Q: How can a binder cover a surface that mixes greasy patches with exposed acids, without leaving those charges stranded? That is the problem at this site on the signalling adaptor MyD88.

The target sequence is MLPLAALNMRVRRRLSLFLNVRTQVAADWTALAEEMDFEYLEIRQLETQADPTGRLLDAWQGRPGASVGRLLELLTKLGRDDVLLELGPSIEEDCQKYIAAALEHHHHHH

The starting minibinder is MSDEEDEDLEEIEEFLDEFLRFLPLMMRILERRIRRSSSDPDNDVPPIEDRLRSLAELYDSVEELRDRLR

This is the structural model for those sequences.
Amino acid sequence: MLPLAALNMRVRRRLSLFLNVRTQVAADWTALAEEMDFEYLEIRQLETQADPTGRLLDAWQGRPGASVGRLLELLTKLGRDDVLLELGPSIEEDCQKYIAAALEHHHHHH
Amino acid sequence: MSDEEDEDLEEIEEFLDEFLRFLPLMMRILERRIRRSSSDPDNDVPPIEDRLRSLAELYDSVEELRDRLR
């Protein structure tokens, strides 16, 4: 599984910009946290943070099943295609670089 | 073959498999965008079609790489 560490800071900051904003019509980081099976009190604690999306992703990456692919699936499920349209190229590029680095490390041992 | 070498290749293959799973999701989102652009004016369609073509090329490249590792 592709770890969230594959995503560069640029992508993570833009995810926060999209998901920290609360609106009446779009799912935000709290809806995402619910899909990630975070408990109500955990969500309330994250609400006290300056960057709750960033803290959510930090907490999630240590849990089973956390991955770039799962994140994208959840965002699609939540109707956040706008995030995927805007960040898709950057996410794809970051994943390609991550895989290339893994292959380079493997080839260096050969 | 060493166990460490086998584990590295298996991990890379898992990364590629995940990529091959989510790229079609991205393509479907772009296809929905084309359908909703009302089809009359050619306003957003060329950049979206360029993006779809790039994704299809990426998918093929990732699939070919995974097949070479197997």

A: The binder lays its first helix across the target, from His106 past Ile99 and Leu72 to Leu85, while its second helix reaches Glu92, Gln96 and Leu103. All structures and outcomes here are computed, with nothing measured at the bench.

Q: What comes of mutating the binder's Glu14 to Ser, Phe15 to Met and Pro46 to Arg?

A: The combination is predicted to be beneficial and becomes the incumbent. In the first helix, Ser14 hydrogen bonds to the backbone of target Met1, which Glu14 only grazed, and binder Glu11 gains a similar bond. Met15 keeps the phenylalanine's contacts with target Met1, Leu2, Tyr98 and Ile99, losing Pro3. Position 46, in the second helix, makes no lasting contact either way. Better anchoring of the target's N-terminus may help, but no mutation can be credited alone.

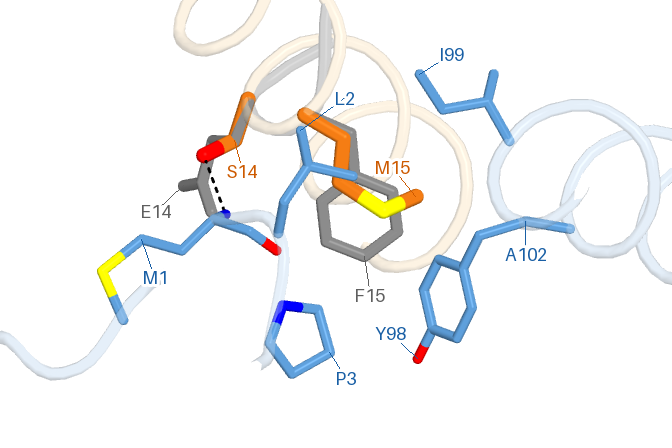
Phe15 to Met and Glu14 to Ser near target Met1, Leu2, Tyr98 and Ile99, with old side chains gray, new ones orange and target residues blue. Throughout, dashed lines are the polar contacts of just the one model drawn; the text counts only contacts that most of the models share.

Q: And Phe19 to Leu, midway along the first helix?

A: It is predicted to be neutral, so the incumbent stays. The ring lies against target Glu92, Cys95, Gln96 and Ile99, whereas leucine just brushes Leu2, Cys95 and Ile99. A smaller hydrophobic group apparently suffices.

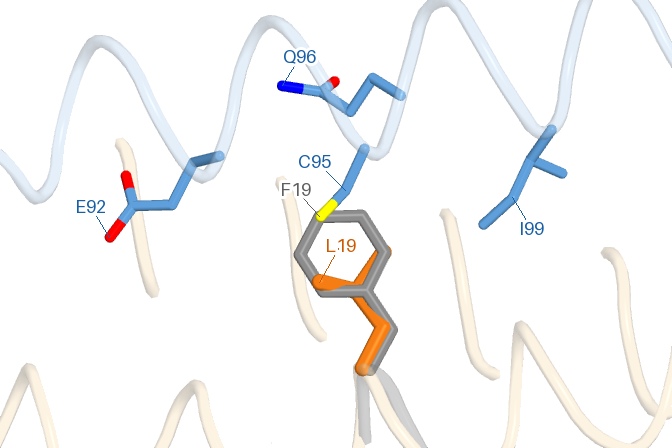
Phe19 to Leu, with target Glu92, Cys95, Gln96 and Ile99.

Q: What about Leu9 to Ile, near that helix's start?

A: In silico, it matches the incumbent. Both isomers rest on target His106, which seems indifferent to where the side chain branches.

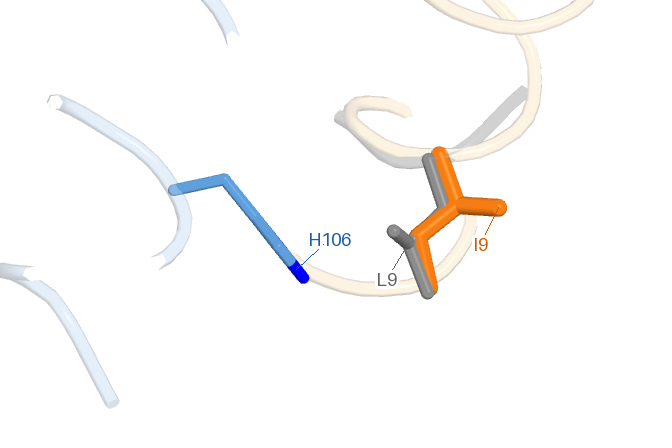
Leu9 to Ile beside target His106.

Q: Suppose a design combines Leu9 to Thr, Ile12 to Tyr and Phe19 to Lys.

A: It is expected to be a far weaker binder. Thr9 hardly reaches target His106. Tyr12 keeps the contacts with Ala102 and Leu103, adding His106 and a hydrogen bond to the Ala102 backbone. Lys19 forms a salt bridge with Glu92 and still meets Ile99, but leaves Cys95 and Gln96. The new polar bonds may not repay the lost hydrophobic packing, though the blame cannot be divided.

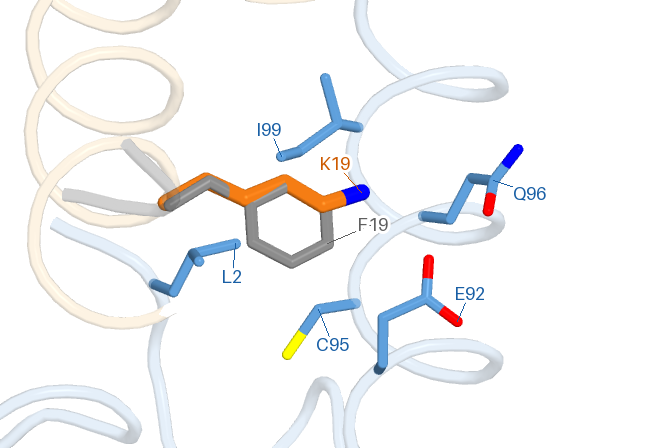
Phe19 to Lys among target Leu2, Glu92, Cys95, Gln96 and Ile99.

Q: How do Glu5 to Ile, Ile29 to Ala and Leu30 to Ile fare?

A: Together these first-helix mutations are predicted to be neutral. Position 5 moves from target His106 to His110. Ala29 retains Asp81 and Leu84 but gives up Leu85, which position 30 still touches. Both ends of the contact strip seem adaptable.

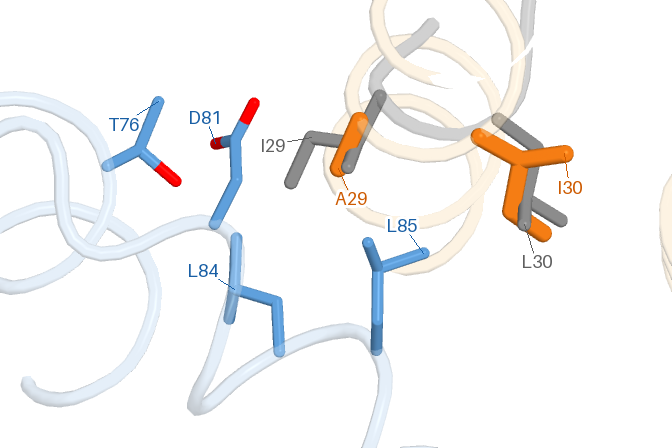
Ile29 to Ala and Leu30 to Ile near target Asp81, Leu84 and Leu85.

Q: And Leu30 to Met alone?

A: No real change is predicted. Methionine, flexible and similarly greasy, takes over leucine's contact with target Leu85.

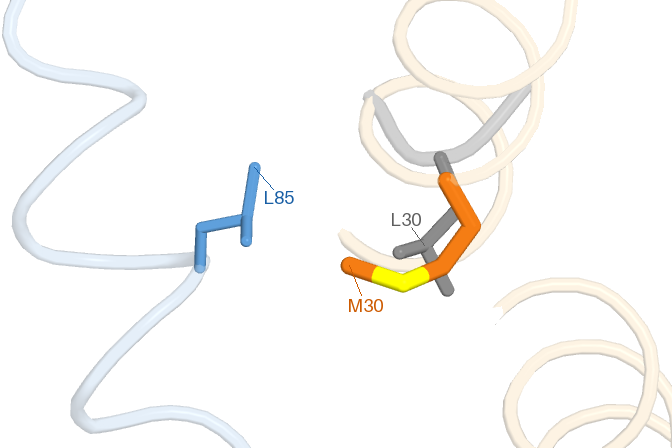
Leu30 to Met beside target Leu85.

Q: What happens with Leu25 to Ala, also in the first helix?

A: This design performs like the incumbent in silico. Leucine covers target Leu72, Glu73 and Thr76, and alanine is too short to hold any of them. A visible contact, then, need not be an essential one.

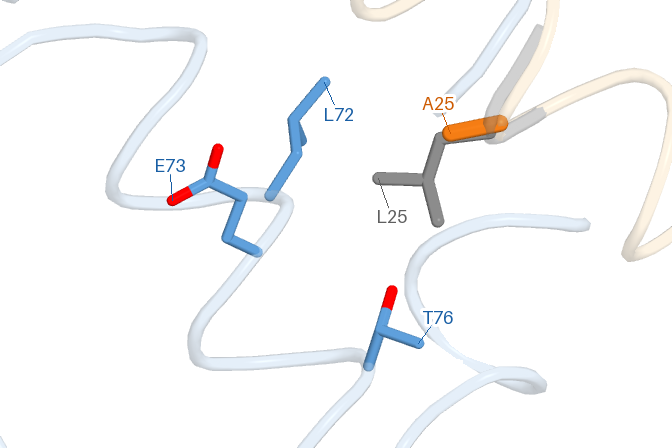
Leu25 to Ala opposite target Leu72, Glu73 and Thr76.

Q: Take Met15 to Gln, Asp17 to Glu and Phe19 to Leu together.

A: The set is predicted to be neutral. Gln15, similar in length to methionine, keeps the same target neighbours: Met1, Leu2, Tyr98 and Ile99. Neither acid at position 17 engages the target, and Leu19 again makes only light contact.

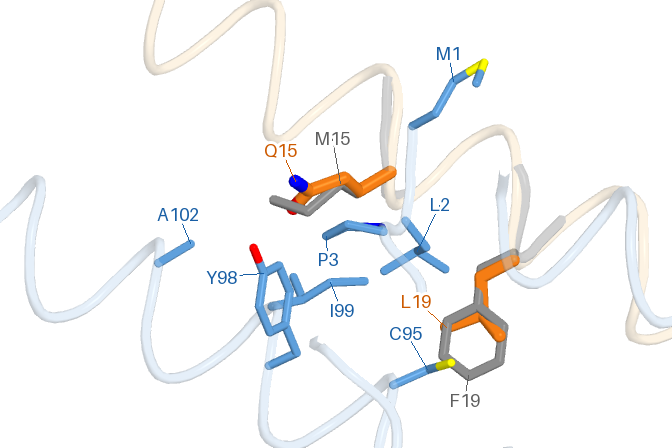
Met15 to Gln and Phe19 to Leu near target Met1, Leu2, Cys95, Tyr98 and Ile99.

Q: What of Arg33 to His, late in the first helix?

A: Predicted binding is about the same. Either residue leans on target Leu85, a nonpolar partner with no use for arginine's charge.

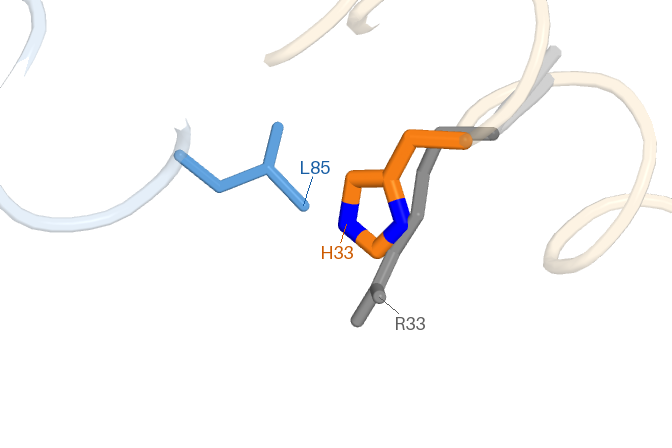
Arg33 to His beside target Leu85.

Q: And Leu58 to Tyr, in the second helix?

A: It underperforms the incumbent in silico. Leucine contacts target Glu92 and Gln96, while tyrosine keeps only Gln96. Binder Leu55 also loses Glu92, and Leu30 and Arg33 lose Leu85. The bulky ring may disturb how the helices sit, although those secondary losses also occur in neutral designs.

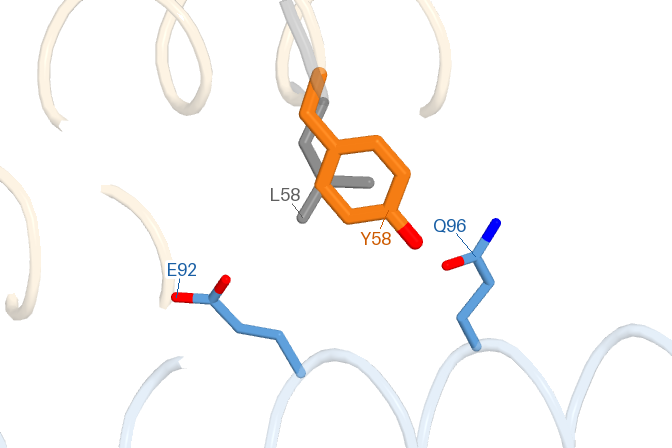
Leu58 to Tyr, with target Glu92 and Gln96.

Q: How about Phe19 to Arg, Leu25 to Tyr and Ile29 to His?

A: That design is predicted to be strongly deleterious. The original residues cover target patches around Ile99, Leu72 and Leu84, respectively. The mutant cannot be placed reliably on the target, so its contacts offer no explanation. Making three hydrophobic positions more polar at once is a plausible cause.

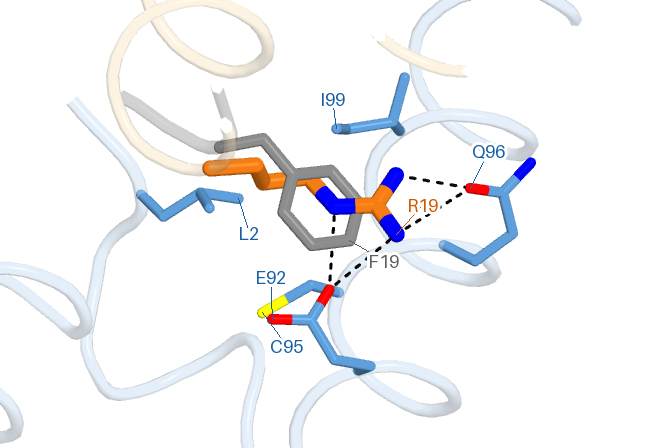
Phe19 to Arg, with target Leu2, Glu92, Cys95, Gln96 and Ile99.

Q: What do Asp8 to Glu, Glu11 to Lys and Glu18 to Gln do?

A: Their net effect is predicted to be neutral. Along the first helix, the longer Glu8 hydrogen bonds to target His106, which aspartate only skimmed, while Lys11 loses the bond to the Met1 backbone. Gln18 preserves hydrogen bonds to Ser67 and the Leu2 backbone, dropping the one to the Gly69 backbone. An amide can apparently do much of the acid's job.

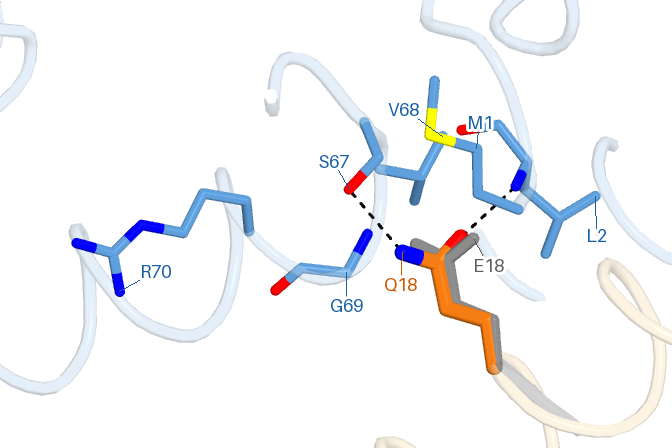
Glu18 to Gln near target Met1, Leu2, Ser67 and Gly69.

Q: And Arg32 to Tyr, toward the end of that helix?

A: It comes out level with the incumbent in silico. The salt bridge to target Asp81 disappears, and tyrosine finds no stable partner. Ion pairs at an interface's edge often contribute little, perhaps because water competes well there.

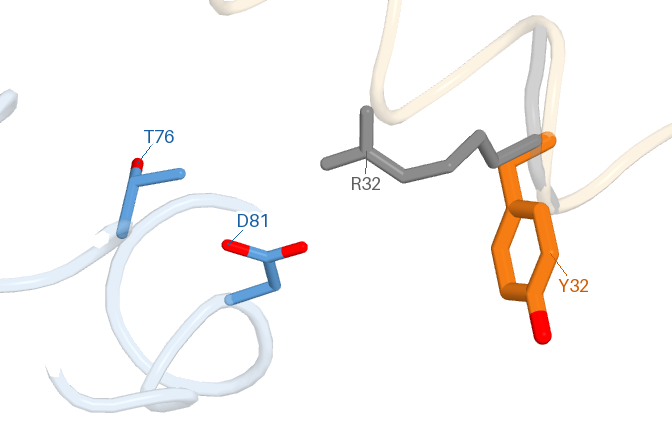
Arg32 to Tyr near target Thr76 and Asp81.

Q: Consider Leu9 to Gln, Phe19 to Arg and Arg51 to Met.

A: A much weaker binder is expected. Gln9 scarcely meets target His106. Arg19 contacts Leu2, Gln96 and Ile99 and pairs with Glu92, but loses Cys95. In the second helix, Met51 keeps Pro89 but cannot form arginine's salt bridge to Glu92. Every design with a positive charge at position 19 fares badly, suggesting that the patch prefers a hydrophobic group, though each carries other mutations too.

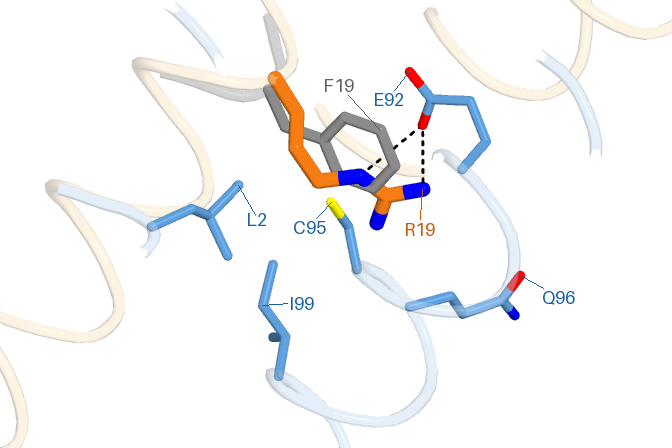
Phe19 to Arg amid target Leu2, Glu92, Cys95, Gln96 and Ile99.

Q: What about Met15 to Asp?

A: The mutation is predicted to be neutral. Aspartate gives up packing against target Met1 and Tyr98, keeps Leu2 and Ile99, and hydrogen bonds to the Met1 and Leu2 backbone. Those bonds may offset the lost nonpolar surface.

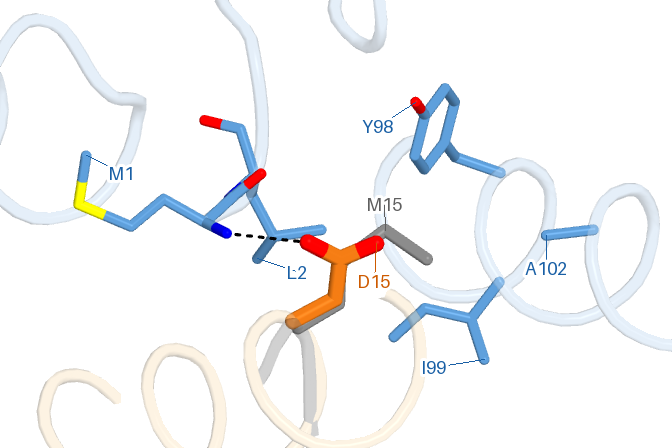
Met15 to Asp near target Met1, Leu2, Tyr98 and Ile99.

Q: And Arg51 to Lys by itself?

A: It is predicted to be deleterious. Lysine retains both the contact with target Pro89 and the salt bridge to Glu92, so the local contacts don't explain this. Binder Leu23, Met26 and Leu30 lose target Glu92, Leu84 and Leu85, respectively, hinting that arginine's broader head helps seat the first helix.

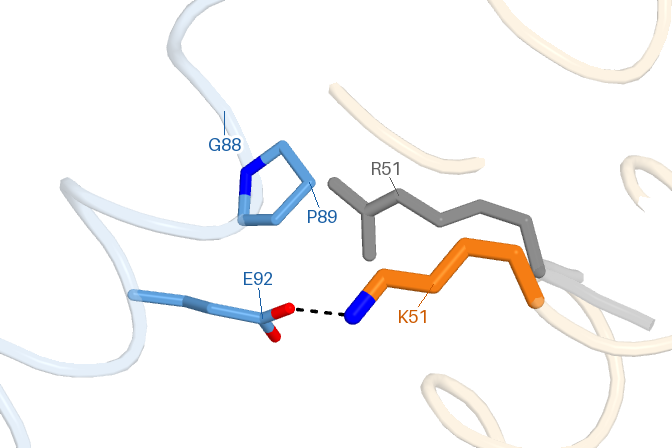
Arg51 to Lys, with target Gly88, Pro89 and Glu92.

Q: How does Ile12 to Phe fare, early in the first helix?

A: The design underperforms in silico. Phenylalanine keeps target Ala102 and Leu103 and adds Ile99, yet distant binder Leu30 and Arg33 come off Leu85. The ring may be too bulky for this spot, which would also fit the design containing Tyr12.

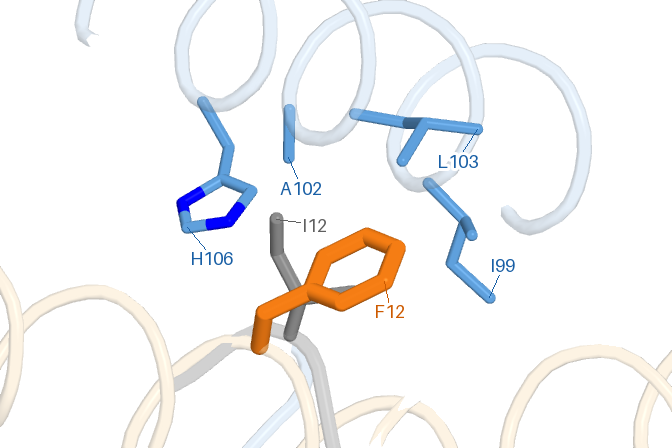
Ile12 to Phe against target Ile99, Ala102, Leu103 and His106.

Q: And Leu69 to Ile, at the end of the second helix?

A: The prediction is neutral. Leucine only grazes target Leu103, so little seems to be sacrificed when isoleucine loses touch.

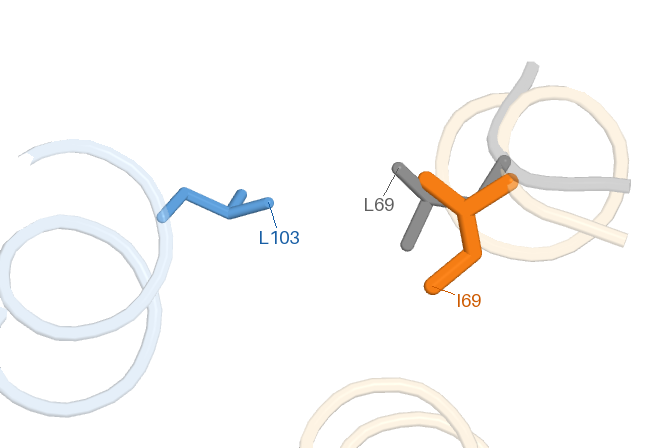
Leu69 to Ile near target Leu103.

Q: What does Leu30 to Val do?

A: It is expected to be a stronger binder and becomes the incumbent. Valine makes only faint contact with target Leu85, where leucine packed, and binder Leu55 loses Glu92. These contacts don't account for the gain. Since isoleucine and methionine appear in neutral designs, a shorter side chain may simply let its neighbours settle better.

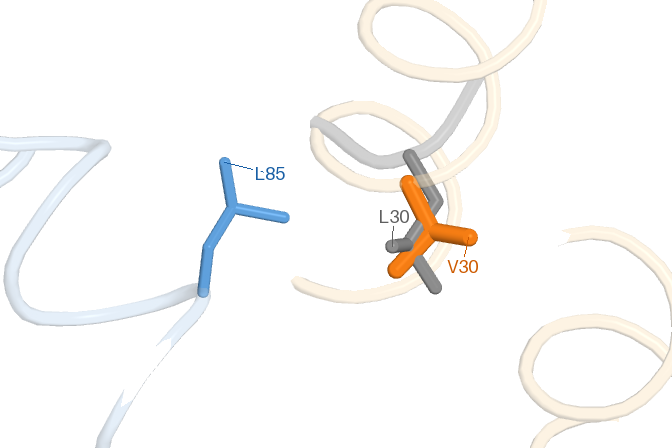
Leu30 to Val beside target Leu85.

Q: Which design is best overall?

A: The one carrying Glu14 to Ser, Phe15 to Met, Pro46 to Arg and Leu30 to Val. It outperforms the starting design in silico, with a confidently modelled interface.

Its sequence is MSDEEDEDLEEIESMLDEFLRFLPLMMRIVERRIRRSSSDPDNDVRPIEDRLRSLAELYDSVEELRDRLR

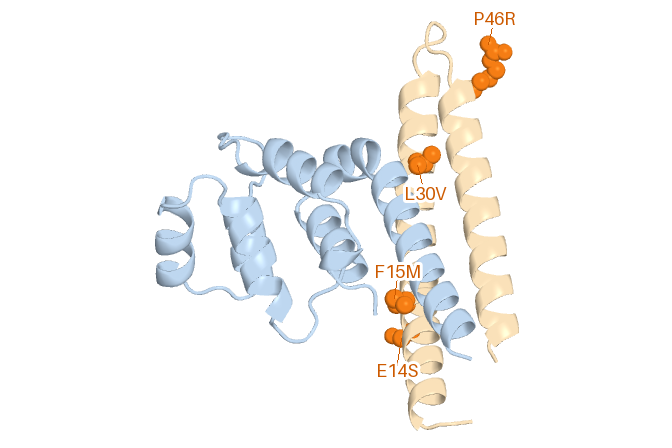
The final complex, with the target pale blue, the binder pale orange and side chains that differ from the start as orange spheres.

Q: So what does this target want from a binder?

A: The predictions favor a hydrophobic stripe along the first helix: Ile12 on target Ala102 and Leu103, Phe or Leu at 19 by Cys95 and Ile99, and a small valine at 30 near Leu85. Binder Leu16, Phe22 and Met26 also pack against the target, but are never varied. Near target Met1 and Leu2, the favored design offers hydrogen-bonding side chains at 11, 14 and 18, while position 15 accepts Met, Gln or Asp. On the second helix, the predictions prefer Arg51 and Leu58 beside target Glu92.

Positions 25, 32, 33 and 69 tolerate the single mutations tried. The predictions argue against aromatic rings at 12 or 58 and lysine at 51. Less certainly, because the evidence comes from combined mutations, they argue against polar residues at 9 and a positive charge at 19, even one that pairs with target Glu92.